Engineer: The starting design is a 64-residue minibinder against a ribosomal protein S18 acetylase RimI-like enzyme from Marinicella.

Target: MNKMKLNDAIPMQLMPCTHQDLIGVFRWFNSEKAVFYWAGPGITYPLQIKRFKTDSKFEKSHSYVLKQGRQLLAFGQIYNRLDHCHLGRLVVSPSFRGQGVGRHLVAALLDEGQRQLGLSDGSLFVLRDNKVAMNLYQKMGFVQAEYPETIPLENCLYLRRTEKPD

Starting design: MTEEERRQVELIDEFMEALSADFYSIRDLERMLARLREIDLDNPLVRRTIRKSERLLRFKRAQA

How does it sit?

Analyst: Every structure here is computed, and so is every verdict on whether a swap helps, hurts or preserves binding. The binder has three helices, with a loop between the first two. Its F15, L19, F23, Y24 and M32 cover a largely hydrophobic target patch that includes F125, L127, P152 and L153. Its A21 forms a backbone hydrogen bond with target F36, while L56 and F59 in the third helix lie against that residue's side chain. Binder E14, E17, R27, R31 and R55 add salt bridges.

Engineer: Take that as the reference, our best design so far. What do the binder swaps F23Y and F59I do?

Analyst: The candidate is predicted to bind worse. Y23 keeps the contacts with target F125, V126, L127 and C156 and adds hydrogen bonds to the F125 and V126 backbone, while I59 loses target K33. Burying a hydroxyl may cost more than those bonds repay, though either swap could be responsible.

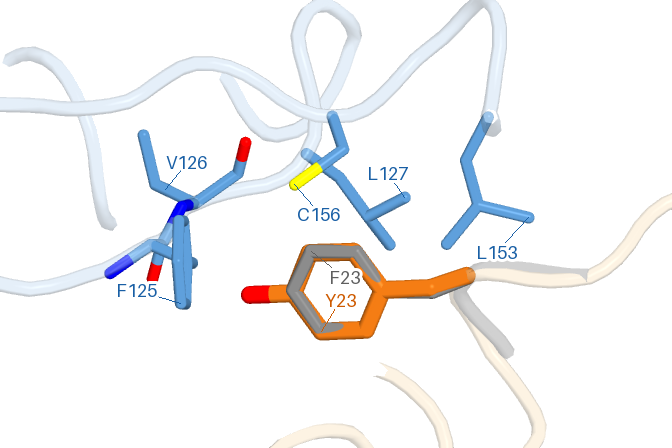
Binder F23Y beside target F125, V126, L127, L153 and C156, with the old side chain gray, the new one orange and target residues blue. The close-ups each come from a single predicted structure, whose polar contacts are dashed; the description keeps to bonds found in a majority of the models.

Engineer: What about L11E with R31D?

Analyst: They are predicted to diminish binding sharply, and no reliable pose emerges. In the reference, binder L11 touches target E149 and P152, and binder R31 pairs with target E154. Both swaps put an acid near a target acid, so repulsion is plausible.

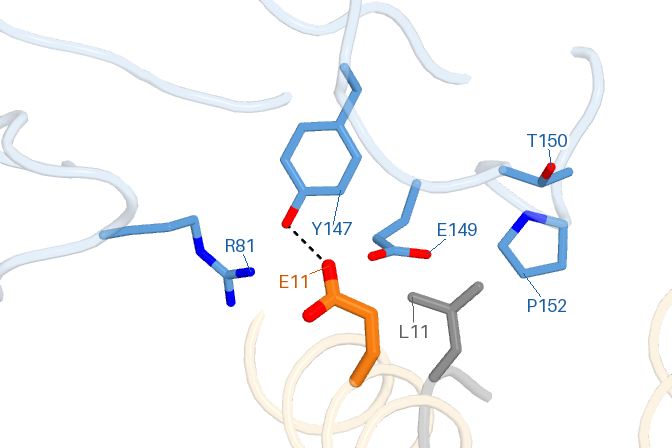
Binder L11E with target R81, Y147, E149, T150 and P152.

Engineer: And L56M with F59L?

Analyst: This pair is predicted to bind worse. M56 still meets target F36 and P41, but L59 keeps only F36, giving up target E32 and K33. Binder R31 also loses its hydrogen bond to target P152. Leucine may cover too little of the target helix.

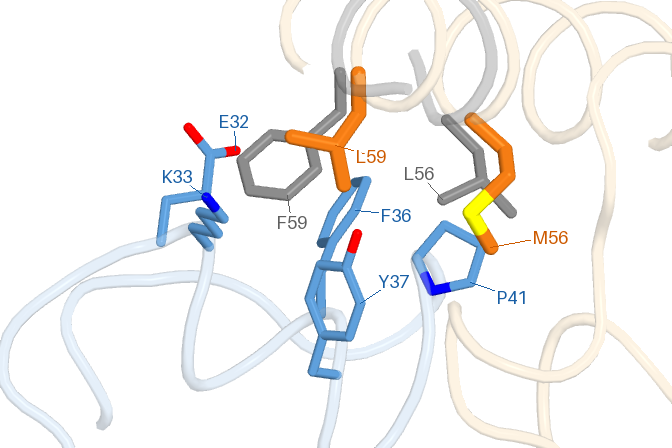
Binder F59L and L56M with target E32, K33, F36, Y37 and P41.

Engineer: How do L19I and L56W fare?

Analyst: The candidate is predicted to bind far worse, and its placement is uncertain. Binder L19 normally rests on target F125, and L56 on target F36 and P41. Tryptophan might crowd its site, or isoleucine's branching might disturb the loop.

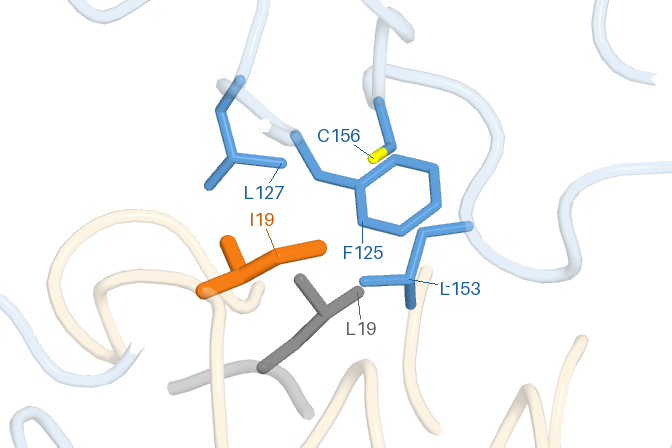
Binder L19I with target F125, L127, L153 and C156.

Engineer: What happens with L11Q and R27N?

Analyst: Together they are predicted to diminish binding. Q11 trades contact with target P152 for a hydrogen bond to the T150 backbone. N27 gives up the salt bridge to target E154 and finds no lasting partner. The new bond apparently cannot cover those losses.

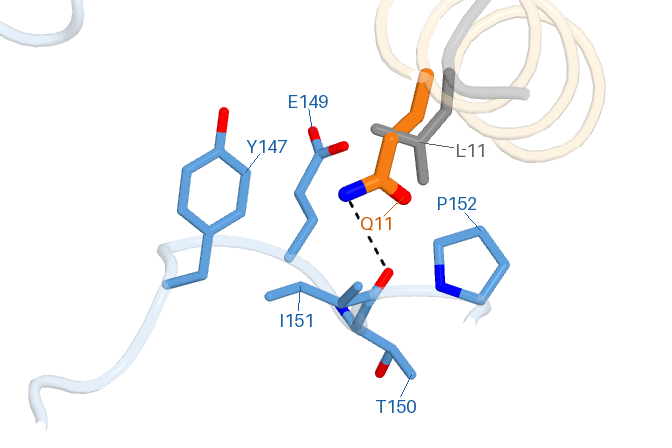
Binder L11Q with target Y147, E149, T150, I151 and P152.

Engineer: Suppose F23Y is paired with L56F.

Analyst: That is predicted to bind worse. Y23 hydrogen-bonds to the target backbone from F125 to L127, and F56 retains target F36 and P41. The contacts don't explain the decline, though both tyrosine candidates fall short, which casts suspicion on the hydroxyl.

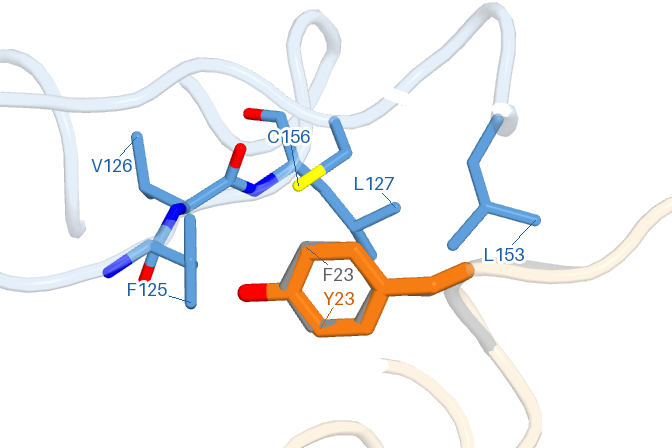
Binder F23Y with target F125, V126, L127, L153 and C156.

Engineer: What of F23Q with M32V?

Analyst: These swaps are predicted to diminish binding greatly. Q23 hydrogen-bonds to target F125 but leaves V126, L127 and C156, and the shorter V32 hardly reaches target P152 and L153. Binder E17 also loses its salt bridge to target K57. Despite new hydrogen bonds elsewhere, the hydrophobic patch is probably left underfilled.

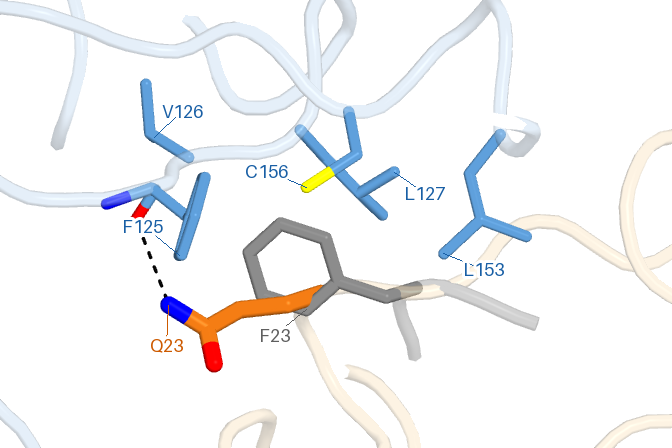
Binder F23Q with target F125, V126, L127, L153 and C156.

Engineer: And F23W with F59W?

Analyst: The candidate is predicted to bind worse. W23 keeps the phenylalanine's partners, and W59 exchanges target E32 for Y37. Nearby contacts rearrange: binder F15 shifts from target Y147 to L153, and binder L19 leaves target F125. The larger rings may be displacing their neighbors.

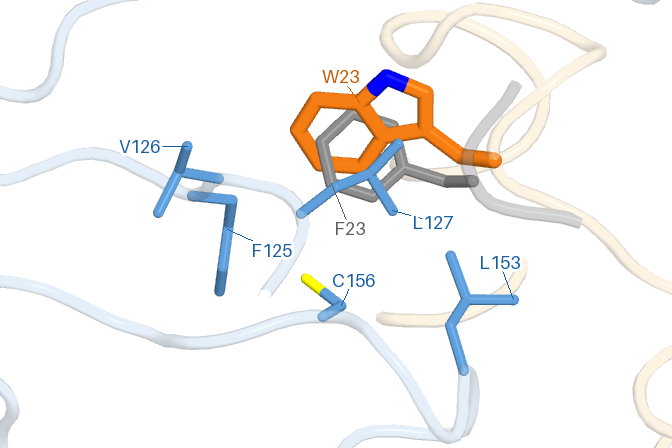
Binder F23W with target F125, V126, L127, L153 and C156.

Engineer: What do D22W and K52Y do?

Analyst: They are predicted to diminish binding severely, leaving no trustworthy pose. In the reference, binder D22 sits against target Y37 and L127, while K52 only grazes target P41 and G42. Either ring might be too bulky for its site.

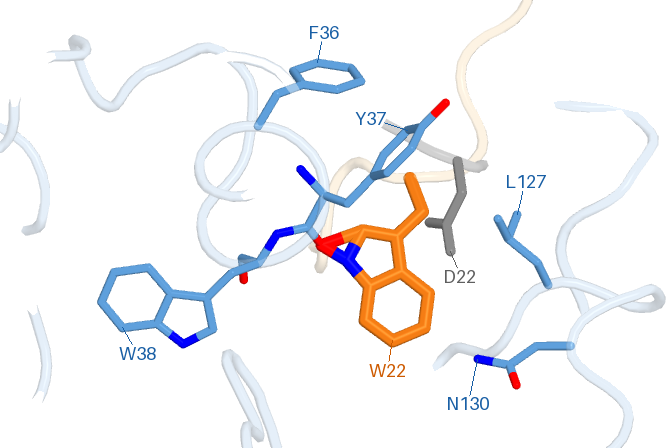
Binder D22W with target F36, Y37, W38, L127 and N130.

Engineer: How about M32F with K52L?

Analyst: This candidate is predicted to bind better and becomes the reference. Binder F32 lies on target P152 and L153, as methionine did, and L52 settles against target G42, which lysine only brushed. Binder D28 and R31 lose hydrogen bonds to the target backbone, so a snugger nonpolar fit seems to outweigh them. The credit can't be divided between the swaps.

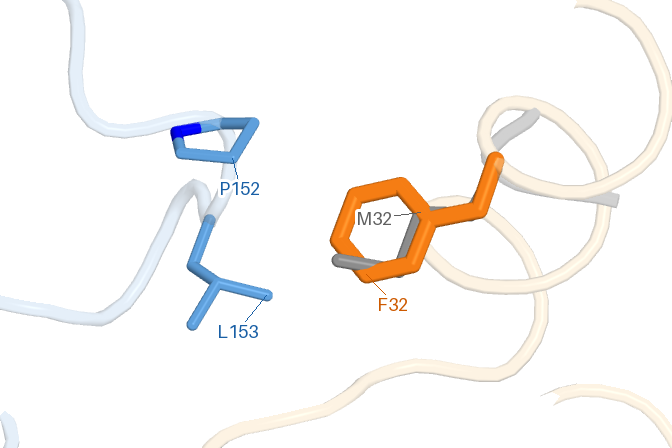
Binder M32F with target P152 and L153.

Engineer: What comes of R7Q and L52S?

Analyst: The pair is predicted to bind much worse. Binder R7 touches target E149 in this reference, whereas Q7 holds no consistent contact. S52 leaves target G42 and only skims P41. Losing a positive charge near an acid and shrinking a nonpolar side chain could both matter.

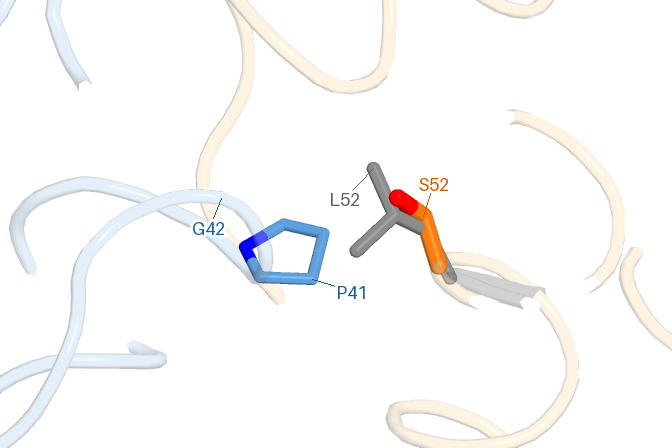
Binder L52S with target P41 and G42.

Engineer: And R7H with M16R?

Analyst: They are predicted to diminish binding steeply, with no dependable pose. Besides R7's contact with target E149, the reference has binder M16 against target P41, its backbone hydrogen-bonded to G42. Arginine there would bring charge to a nonpolar contact near target K57, a possible mismatch.

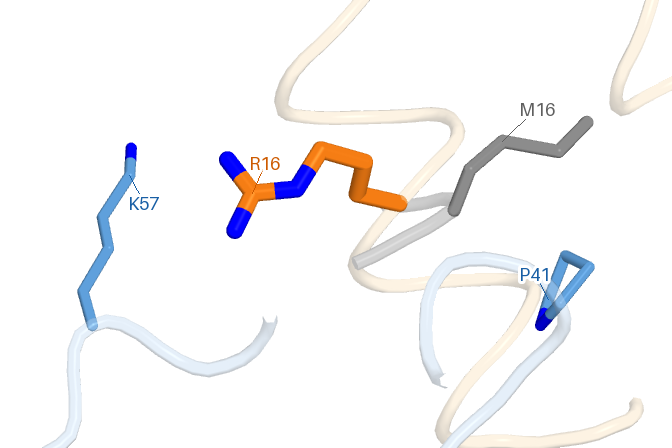
Binder M16R, laid onto the earlier design's pose, with target P41 and K57.

Engineer: What about L19M with D28N?

Analyst: That candidate is predicted to bind far worse. M19 keeps target F125, while N28 loosens from target L153, and binder R7 even gains a salt bridge to target E149. These modest shifts don't account for so large a drop.

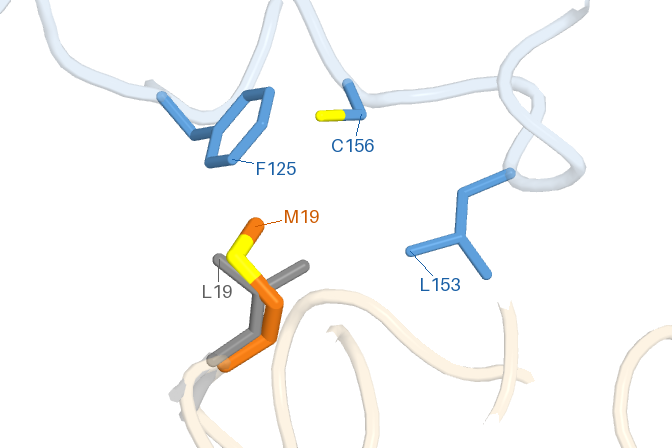
Binder L19M with target F125, L153 and C156.

Engineer: How do M16L and S20G turn out?

Analyst: They are predicted to boost binding, and both carry forward. L16 only brushes target P41, and G20 replaces serine's contact with target Y37 with a light touch along F36 to G40. Binder L52 gains target P41. Glycine may let the loop settle more comfortably, but the contacts offer no clear explanation.

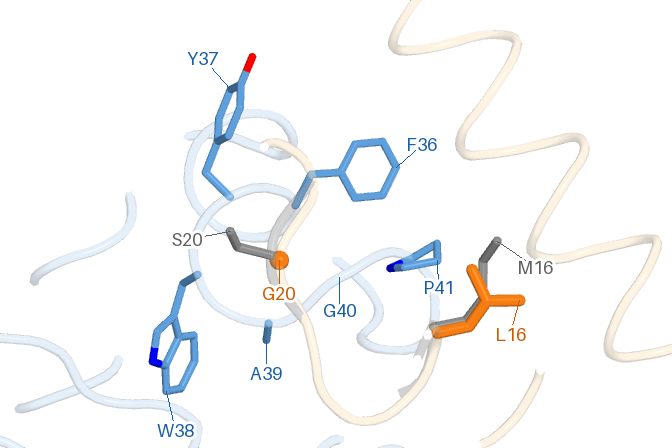
Binder S20G and M16L with target F36, Y37, W38, A39, G40 and P41.

Engineer: What do E17N and L52M do?

Analyst: The result is predicted to bind far worse. N17 keeps its backbone hydrogen bond to target R89 but loses the salt bridge to K57, and M52 slackens against target P41 and G42. Binder D13 picks up K57 instead, apparently without making up the loss.

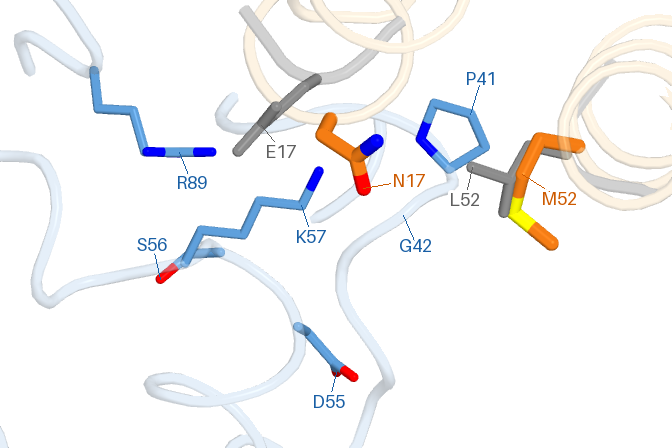
Binder E17N and L52M with target P41, G42, D55, S56, K57 and R89.

Engineer: And Y24F with D28E?

Analyst: This pair is predicted to bind better, making it the reference. F24 keeps target L153 without a hydroxyl. E28 also touches L153 and restores a hydrogen bond to the backbone of target E154, perhaps through its longer reach, although the like charges remain close. Binder L56 also gains contact with target F36. Neither swap is assessed alone.

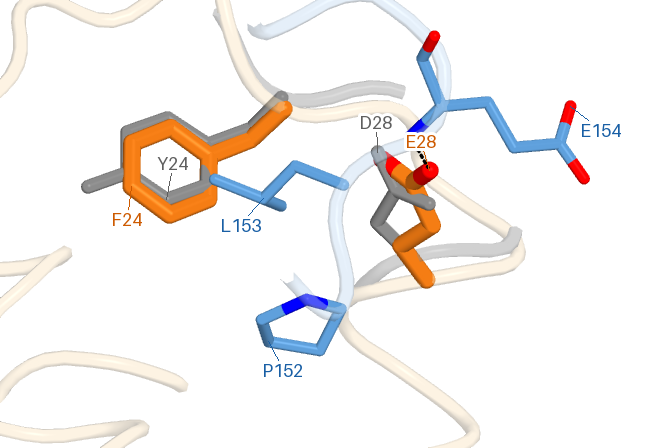
Binder D28E and Y24F with target P152, L153 and E154.

Engineer: What about F15I with G20Q?

Analyst: They are predicted to diminish binding substantially. I15 keeps target F125 and L153 and reaches C156, but loses Y147, I151 and P152. Q20 leans on target Y37, while binder A21 loses its backbone bond to target F36. A smaller anchor and a crowded loop may both contribute.

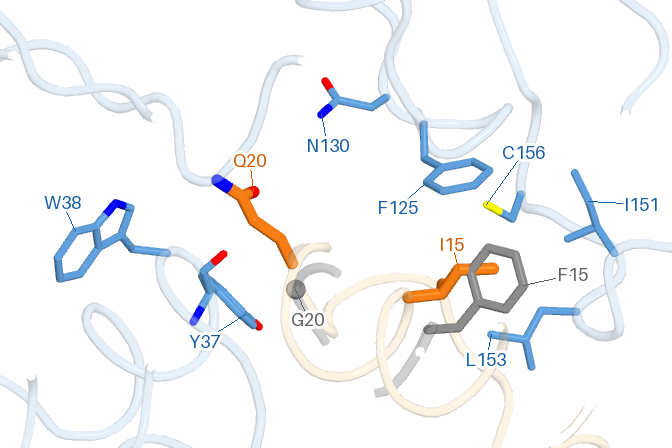
Binder F15I and G20Q with target Y37, W38, F125, N130, I151, L153 and C156.

Engineer: Which design is best overall?

Analyst: The one carrying M16L, S20G, Y24F, D28E, M32F and K52L. It is predicted to bind far better than the start, and its modelled interface is confident.

Final design: MTEEERRQVELIDEFLEALGADFFSIRELERFLARLREIDLDNPLVRRTIRLSERLLRFKRAQA

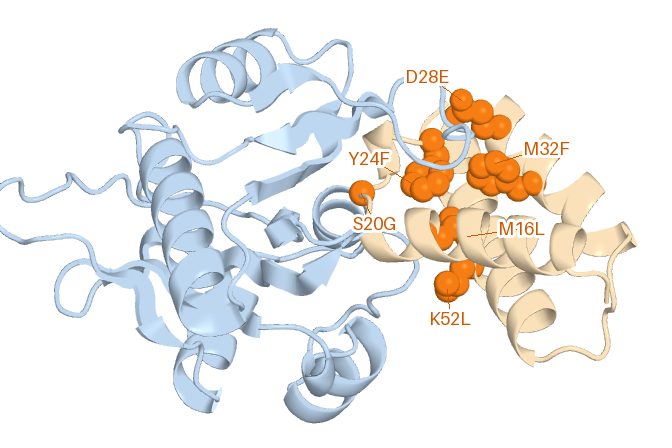
The whole final complex, with the target pale blue, the binder pale orange and side chains that differ from the start as orange spheres.

Engineer: So what does this target want from a binder?

Analyst: The predictions favor phenylalanines at binder positions 15, 23, 24 and 32, covering the target patch formed by F125 to L127 and P152 to L153, flanked by L11 and L19. Around target F36 and P41, they favor binder L16, L52, L56 and F59, with glycine at 20 beside the backbone bond from A21.

The favored design also keeps binder E14, R27 and R55 paired with target R81, E154 and E32, respectively. Binder E17 and E28 hydrogen-bond to target R89 and E154.

Because the swaps come in pairs, the cautions are inferences. The predictions disfavor polar or larger replacements at binder 23, smaller side chains at 15, 32 and 59, tryptophan at 22 or 56, arginine at 16, and acids at 11 and 31. Extra hydrogen bonds do not appear to compensate for a poorer nonpolar fit.